An oily patch next to a beta strand poses a double chemical problem for a binder: nonpolar side chains are best hidden from water, while polar backbone groups need hydrogen-bond partners once buried. The target here, a type II toxin-antitoxin system RelE/ParE family toxin from Actinomycetota, presented such a site to a nanobody. All structures and binding effects described here were computed, and none was measured.

Target sequence: MLPEKIAHAVYEFITGPLLENPQRVGKPLGPPLAPAYSARRGDYRVLYFIDDATHTVKVTAIRHRADASRS

Starting nanobody: QVQLVESGGGLVQAGGSLRLSCAASGSLSGILQMGWYRQAPGKQRELVAVIRSGGGTKYADSVEGRSTISSDNAKNTVYLQLSSLKPEDTAVYYCNALRIDLRNPNVYSIYWGQGTQVTVSS

Residues are numbered sequentially along each chain, not by an antibody scheme. Each candidate was built from, and compared with, the best design so far, called the reference.

The first candidate swapped serine 109 to threonine and isoleucine 110 to leucine, both in CDR3. Predicted affinity for the target improved. The starting nanobody could not be placed reliably, but now Thr109 rested against target Lys58. Leu110 nestled among target Ile14, Leu18, Leu19 and Val57, and its backbone hydrogen-bonded to that of Val57. Leucine branches farther from the backbone than isoleucine and may have fitted this patch better, though neither swap was tested alone. Both were carried forward.

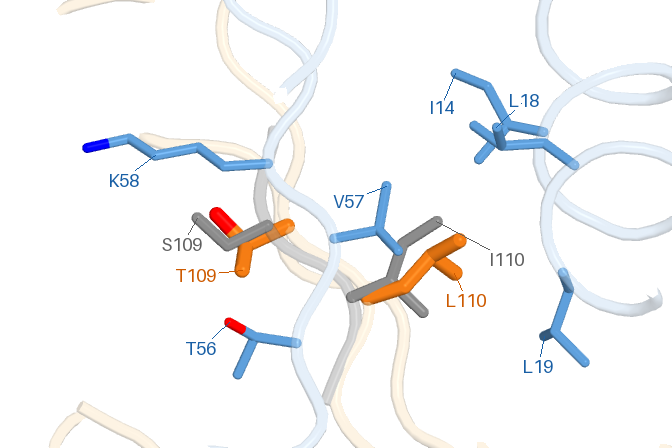
Serine 109 to threonine and isoleucine 110 to leucine, with old side chains gray, new ones orange, and target Ile14, Leu18, Leu19, Thr56, Val57 and Lys58 blue. Only one of the repeated predictions is pictured each time, with dashes for its possible hydrogen bonds; the text goes by what most predictions agree on, which may be fewer bonds.

For glutamine 33 to tyrosine with valine 107 to tyrosine, the predicted binding outcome against the reference was a large loss. In CDR1, Gln33 had hydrogen-bonded to target Tyr11 and touched Thr15; in CDR3, Val107 had leaned on target Lys58. The candidate had no dependable placement. Either bulky ring could have crowded the interface.

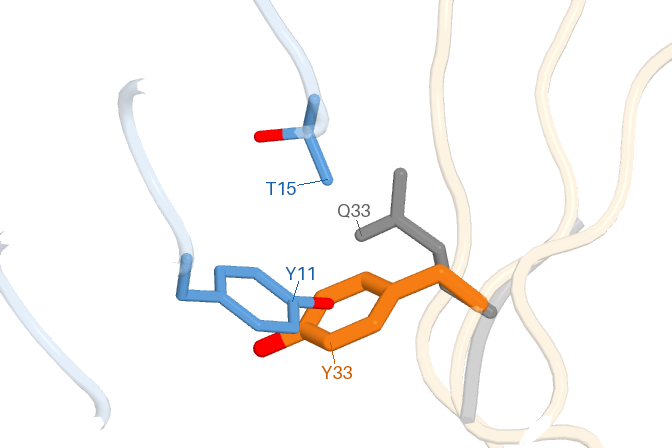
Glutamine 33 to tyrosine, overlaid on the reference pose near target Tyr11 and Thr15.

Arginine 52 to phenylalanine, in CDR2, made essentially no difference to predicted binding. Arg52 had lain against target Tyr11, whereas Phe52 found no lasting partner. Elsewhere, binder Tyr108 picked up a contact with target Ile6, perhaps compensating. The reference kept arginine.

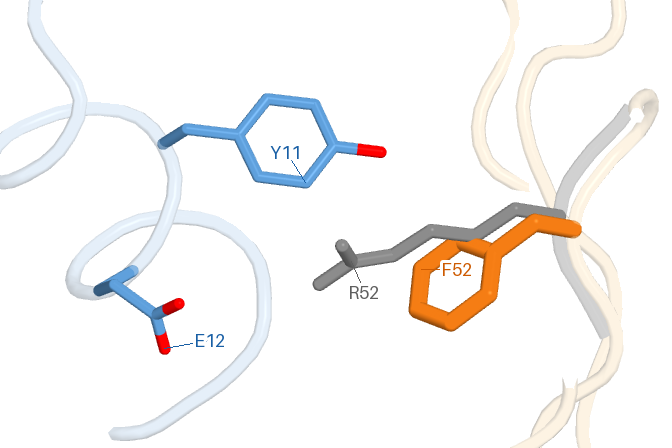
Arginine 52 to phenylalanine, with target Tyr11 and Glu12.

The computed binding call for proline 105 to glycine was a large loss. Pro105, in CDR3, had made no persistent target contact, yet without it the nanobody found no convincing pose. Proline restricts the backbone and glycine frees it, so the loop may have depended on that stiffness.

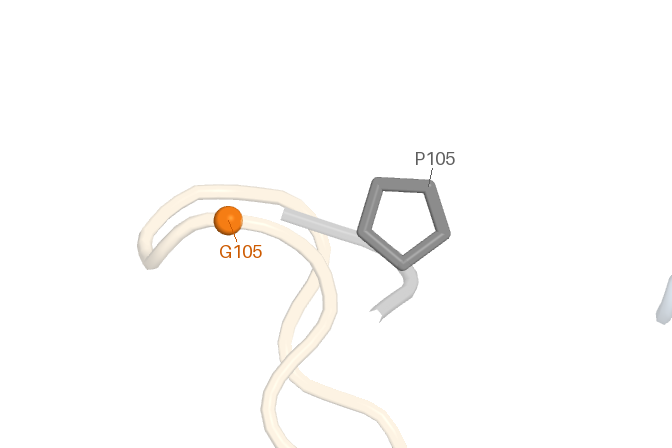
Proline 105 to glycine, overlaid on the reference pose, with no target residue close enough to draw.

Tyrosine 108 to leucine and leucine 110 to arginine on the binder sent predicted binding far below the reference. Tyr108 had covered target Ile14, Val59 and Ile62 while pairing with the Val59 backbone, much as Leu110 paired with target Val57. No reliable complex remained. Losing the ring and pushing a charge into an oily patch were both plausible causes.

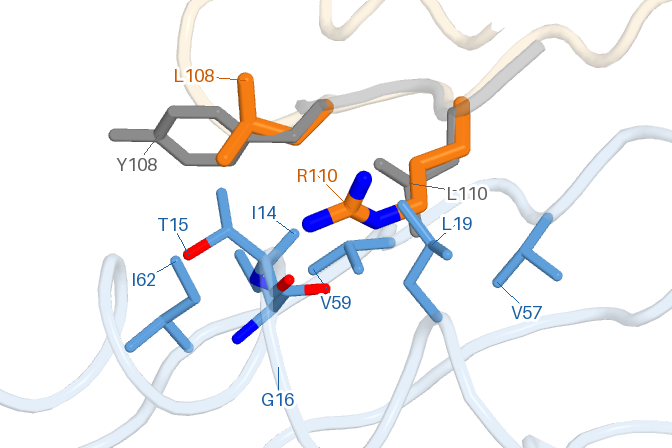
Tyrosine 108 to leucine and leucine 110 to arginine, overlaid on the reference pose near target Ile14, Leu19, Val57, Val59 and Ile62.

Next came threonine 109 to aspartate with leucine 110 to isoleucine. Predicted affinity worsened sharply. Thr109's contact with target Lys58 and Leu110's hydrophobic packing gave way to an uncertain pose. Aspartate might seem a natural partner for lysine, but it favors strands less than threonine does, and the return to isoleucine could equally have been responsible.

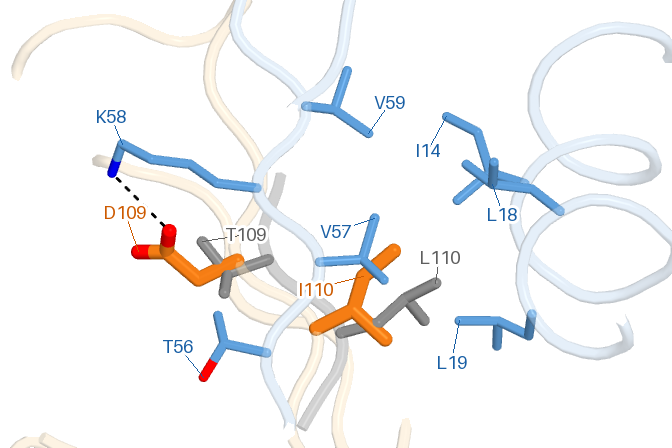
Threonine 109 to aspartate and leucine 110 to isoleucine, with target Ile14, Leu18, Leu19 and Thr56 through Val59.

Compared with the reference, the modelled binding outcome for leucine 32 to isoleucine with arginine 52 to phenylalanine was a heavy loss. Both original residues had touched target Tyr11, and the candidate could not be positioned with confidence. Since Phe52 alone had been tolerated, suspicion fell on Ile32 in CDR1, or on the combination.

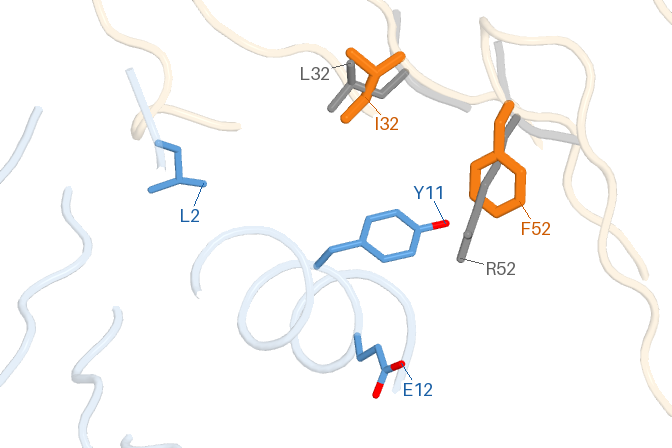
Leucine 32 to isoleucine and arginine 52 to phenylalanine, with target Leu2, Tyr11 and Glu12.

For arginine 52 to tryptophan with tyrosine 111 to asparagine, the predicted call was far worse. Arg52 had met target Tyr11, and Tyr111 in CDR3 had rested on target Thr56; now no pose was trustworthy. Tryptophan may have been too large, or asparagine too small and polar to replace a ring.

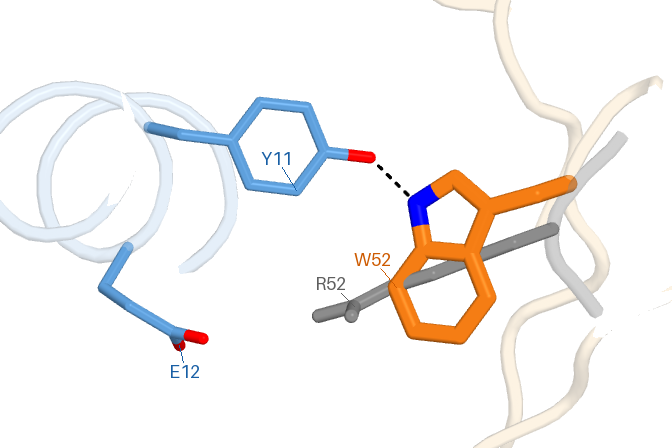
Arginine 52 to tryptophan, with target Tyr11 and Glu12.

The computed binding call for glutamine 33 to serine with leucine 110 to isoleucine was a steep loss, and the placement became unreliable. Serine may have been too short to reach target Tyr11 and Thr15, while isoleucine again replaced the leucine packed around target Ile14 and Val57. Their effects could not be separated.

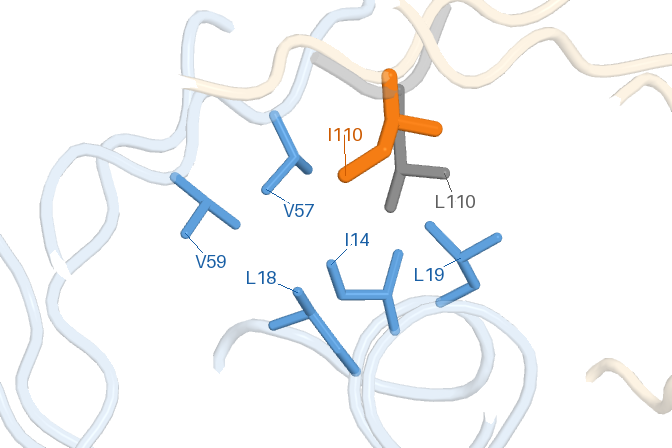
Leucine 110 to isoleucine, with target Ile14, Leu18, Leu19, Val57 and Val59.

Tyrosine 108 to tryptophan and threonine 109 to proline took expected binding far below the reference. The original residues had lain along target Val59 and Lys58, but their replacements yielded no credible complex. Proline lacks a backbone NH and tends to break strands, and tryptophan may have overfilled the tyrosine's space.

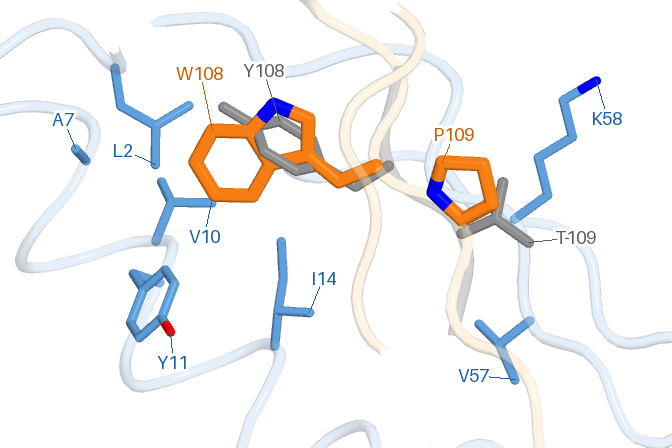
Tyrosine 108 to tryptophan and threonine 109 to proline, overlaid on the reference pose near target Val10, Tyr11, Ile14, Val57 and Lys58.

Another candidate swapped asparagine 106 to isoleucine in CDR3. Predicted affinity worsened greatly. Asn106 had only grazed target Val59 through Ile62, so its contacts hardly explained why the pose became uncertain. Asparagine can adopt turn geometries that isoleucine resists, suggesting an effect on loop shape.

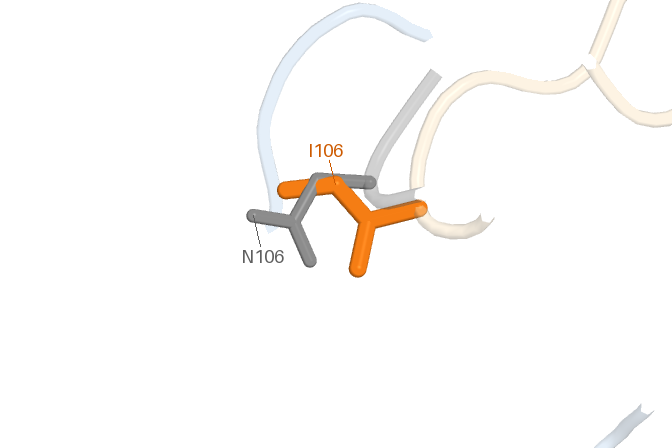
Asparagine 106 to isoleucine, with no target residue near enough to show.

The predicted binding outcome for glutamine 33 to arginine, relative to the reference, was a gain. Arg33 kept the contact with target Thr15 but gave up the hydrogen bond to Tyr11. Binder Tyr37 also lost its hydrogen bond to the target Thr15 backbone, and binder Arg52 its packing against target Tyr11. These losses did not explain the improvement. The candidate became the reference.

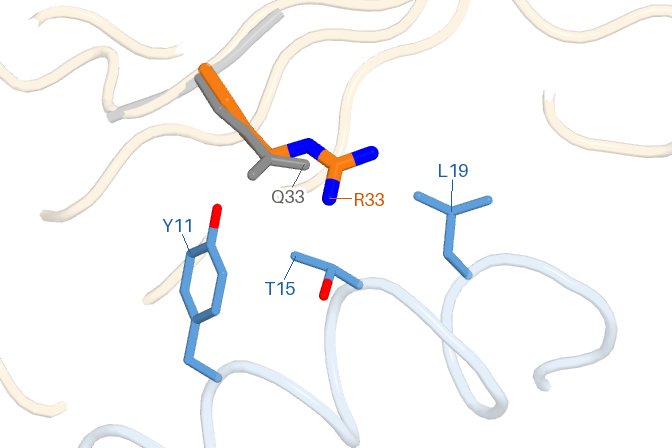
Glutamine 33 to arginine, with target Tyr11, Thr15 and Leu19.

For leucine 32 to valine, the predicted call was worse. Leu32 had no consistent target contact in the new reference, and neither did Val32. Like the isoleucine tried earlier, valine branches next to the backbone, which may have disturbed CDR1. Leucine stayed.

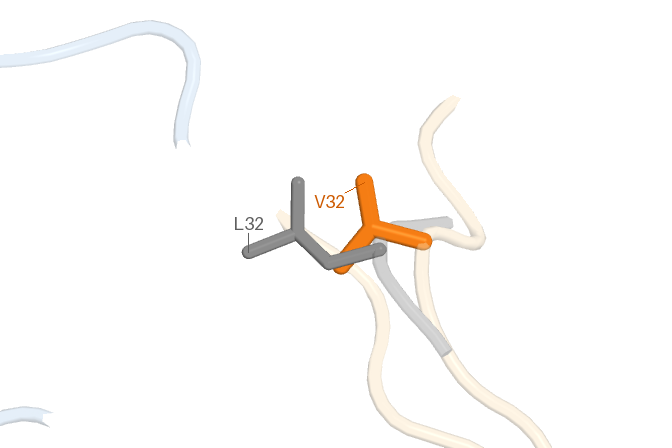
Leucine 32 to valine, with no target residue within drawing range.

The modelled binding call for leucine 110 to lysine was a large loss. Packing against target Ile14, Leu18, Leu19 and Val57 gave way to an unsettled placement. This swap isolated position 110, and the likely cost was burying a charge among side chains unable to stabilize it.

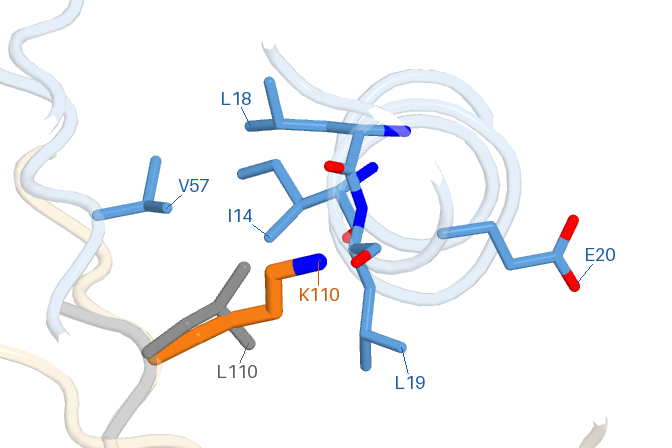
Leucine 110 to lysine, overlaid on the reference pose near target Ile14, Leu18, Leu19, Glu20 and Val57.

Arginine 52 to glutamate on the binder raised predicted binding above the reference. Where Arg52 had merely brushed target Tyr11, Glu52 hydrogen-bonded to it, and binder Tyr108 gained a contact with target Val10. A carboxylate is a good acceptor for a tyrosine hydroxyl, something phenylalanine could not offer, which may explain the gain. The swap was carried forward.

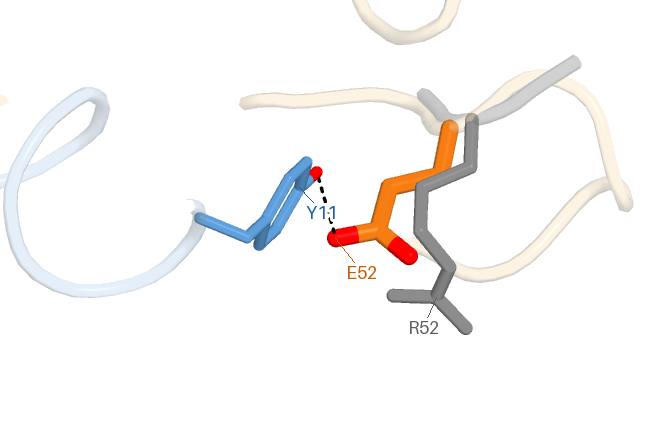
Arginine 52 to glutamate, with target Tyr11.

Glycine 54 to aspartate followed, in CDR2. Predicted affinity worsened. Neither residue steadily touched the target, but binder Tyr108 lost its packing against target Val10 and Val59. A less flexible turn, or repulsion from binder Glu52, may have shifted the nanobody.

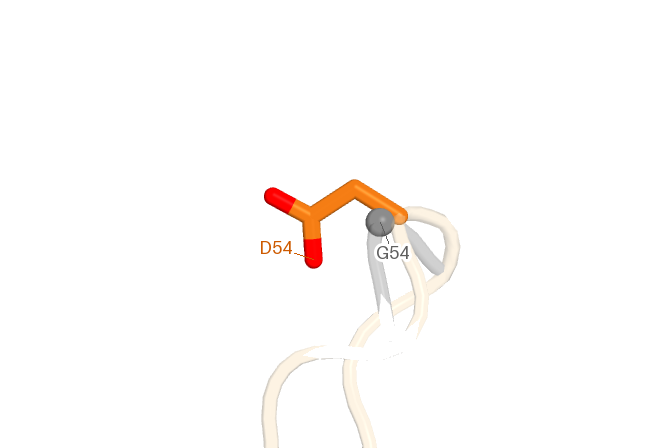
Glycine 54 to aspartate, with no target residue close enough to appear.

Against the reference, the predicted binding outcome for valine 107 to arginine with leucine 110 to phenylalanine was a large loss, leaving no dependable pose. Arginine put a positive charge where valine had touched target Lys58, and phenylalanine put a rigid ring into leucine's hydrophobic niche. Either could have been responsible.

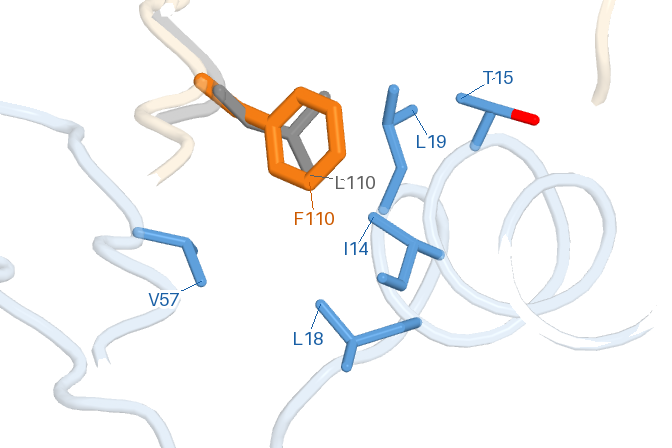
Leucine 110 to phenylalanine, with target Ile14, Thr15, Leu18, Leu19 and Val57.

The best design overall combined glutamine 33 to arginine, arginine 52 to glutamate, serine 109 to threonine and isoleucine 110 to leucine. Its predicted binding was far better than that of the start, with moderate confidence in the interface.

Final nanobody: QVQLVESGGGLVQAGGSLRLSCAASGSLSGILRMGWYRQAPGKQRELVAVIESGGGTKYADSVEGRSTISSDNAKNTVYLQLSSLKPEDTAVYYCNALRIDLRNPNVYTLYWGQGTQVTVSS

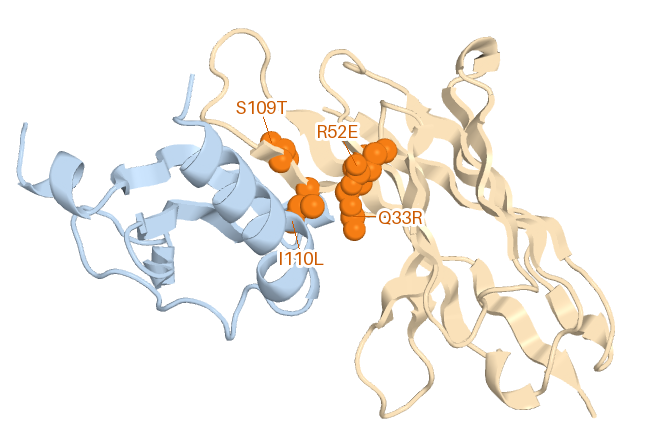
The whole final complex, with the target pale blue, the binder pale orange and side chains that differ from the start as orange spheres.

The predictions favored a binder that ran alongside the target's strand, with Tyr108, Leu110 and framework Trp112 pairing backbone to backbone with target Val59, Val57 and His55. Aromatic Tyr108 and aliphatic Leu110 covered the neighboring oily patch, joined by binder Tyr37, Leu98 and Trp112. Uncharged Val107 and Thr109 lay against target Lys58, and Tyr111 against target Thr56. Along the target helix, the predictions preferred arginine at binder position 33, beside target Thr15, and glutamate at 52 as a hydrogen-bond partner for target Tyr11. They argued against positive charge at 110 and, less directly, against other shapes at 108 and 110. They also favored keeping binder Leu32, Gly54, Pro105 and Asn106, which made little contact but may have shaped the loops.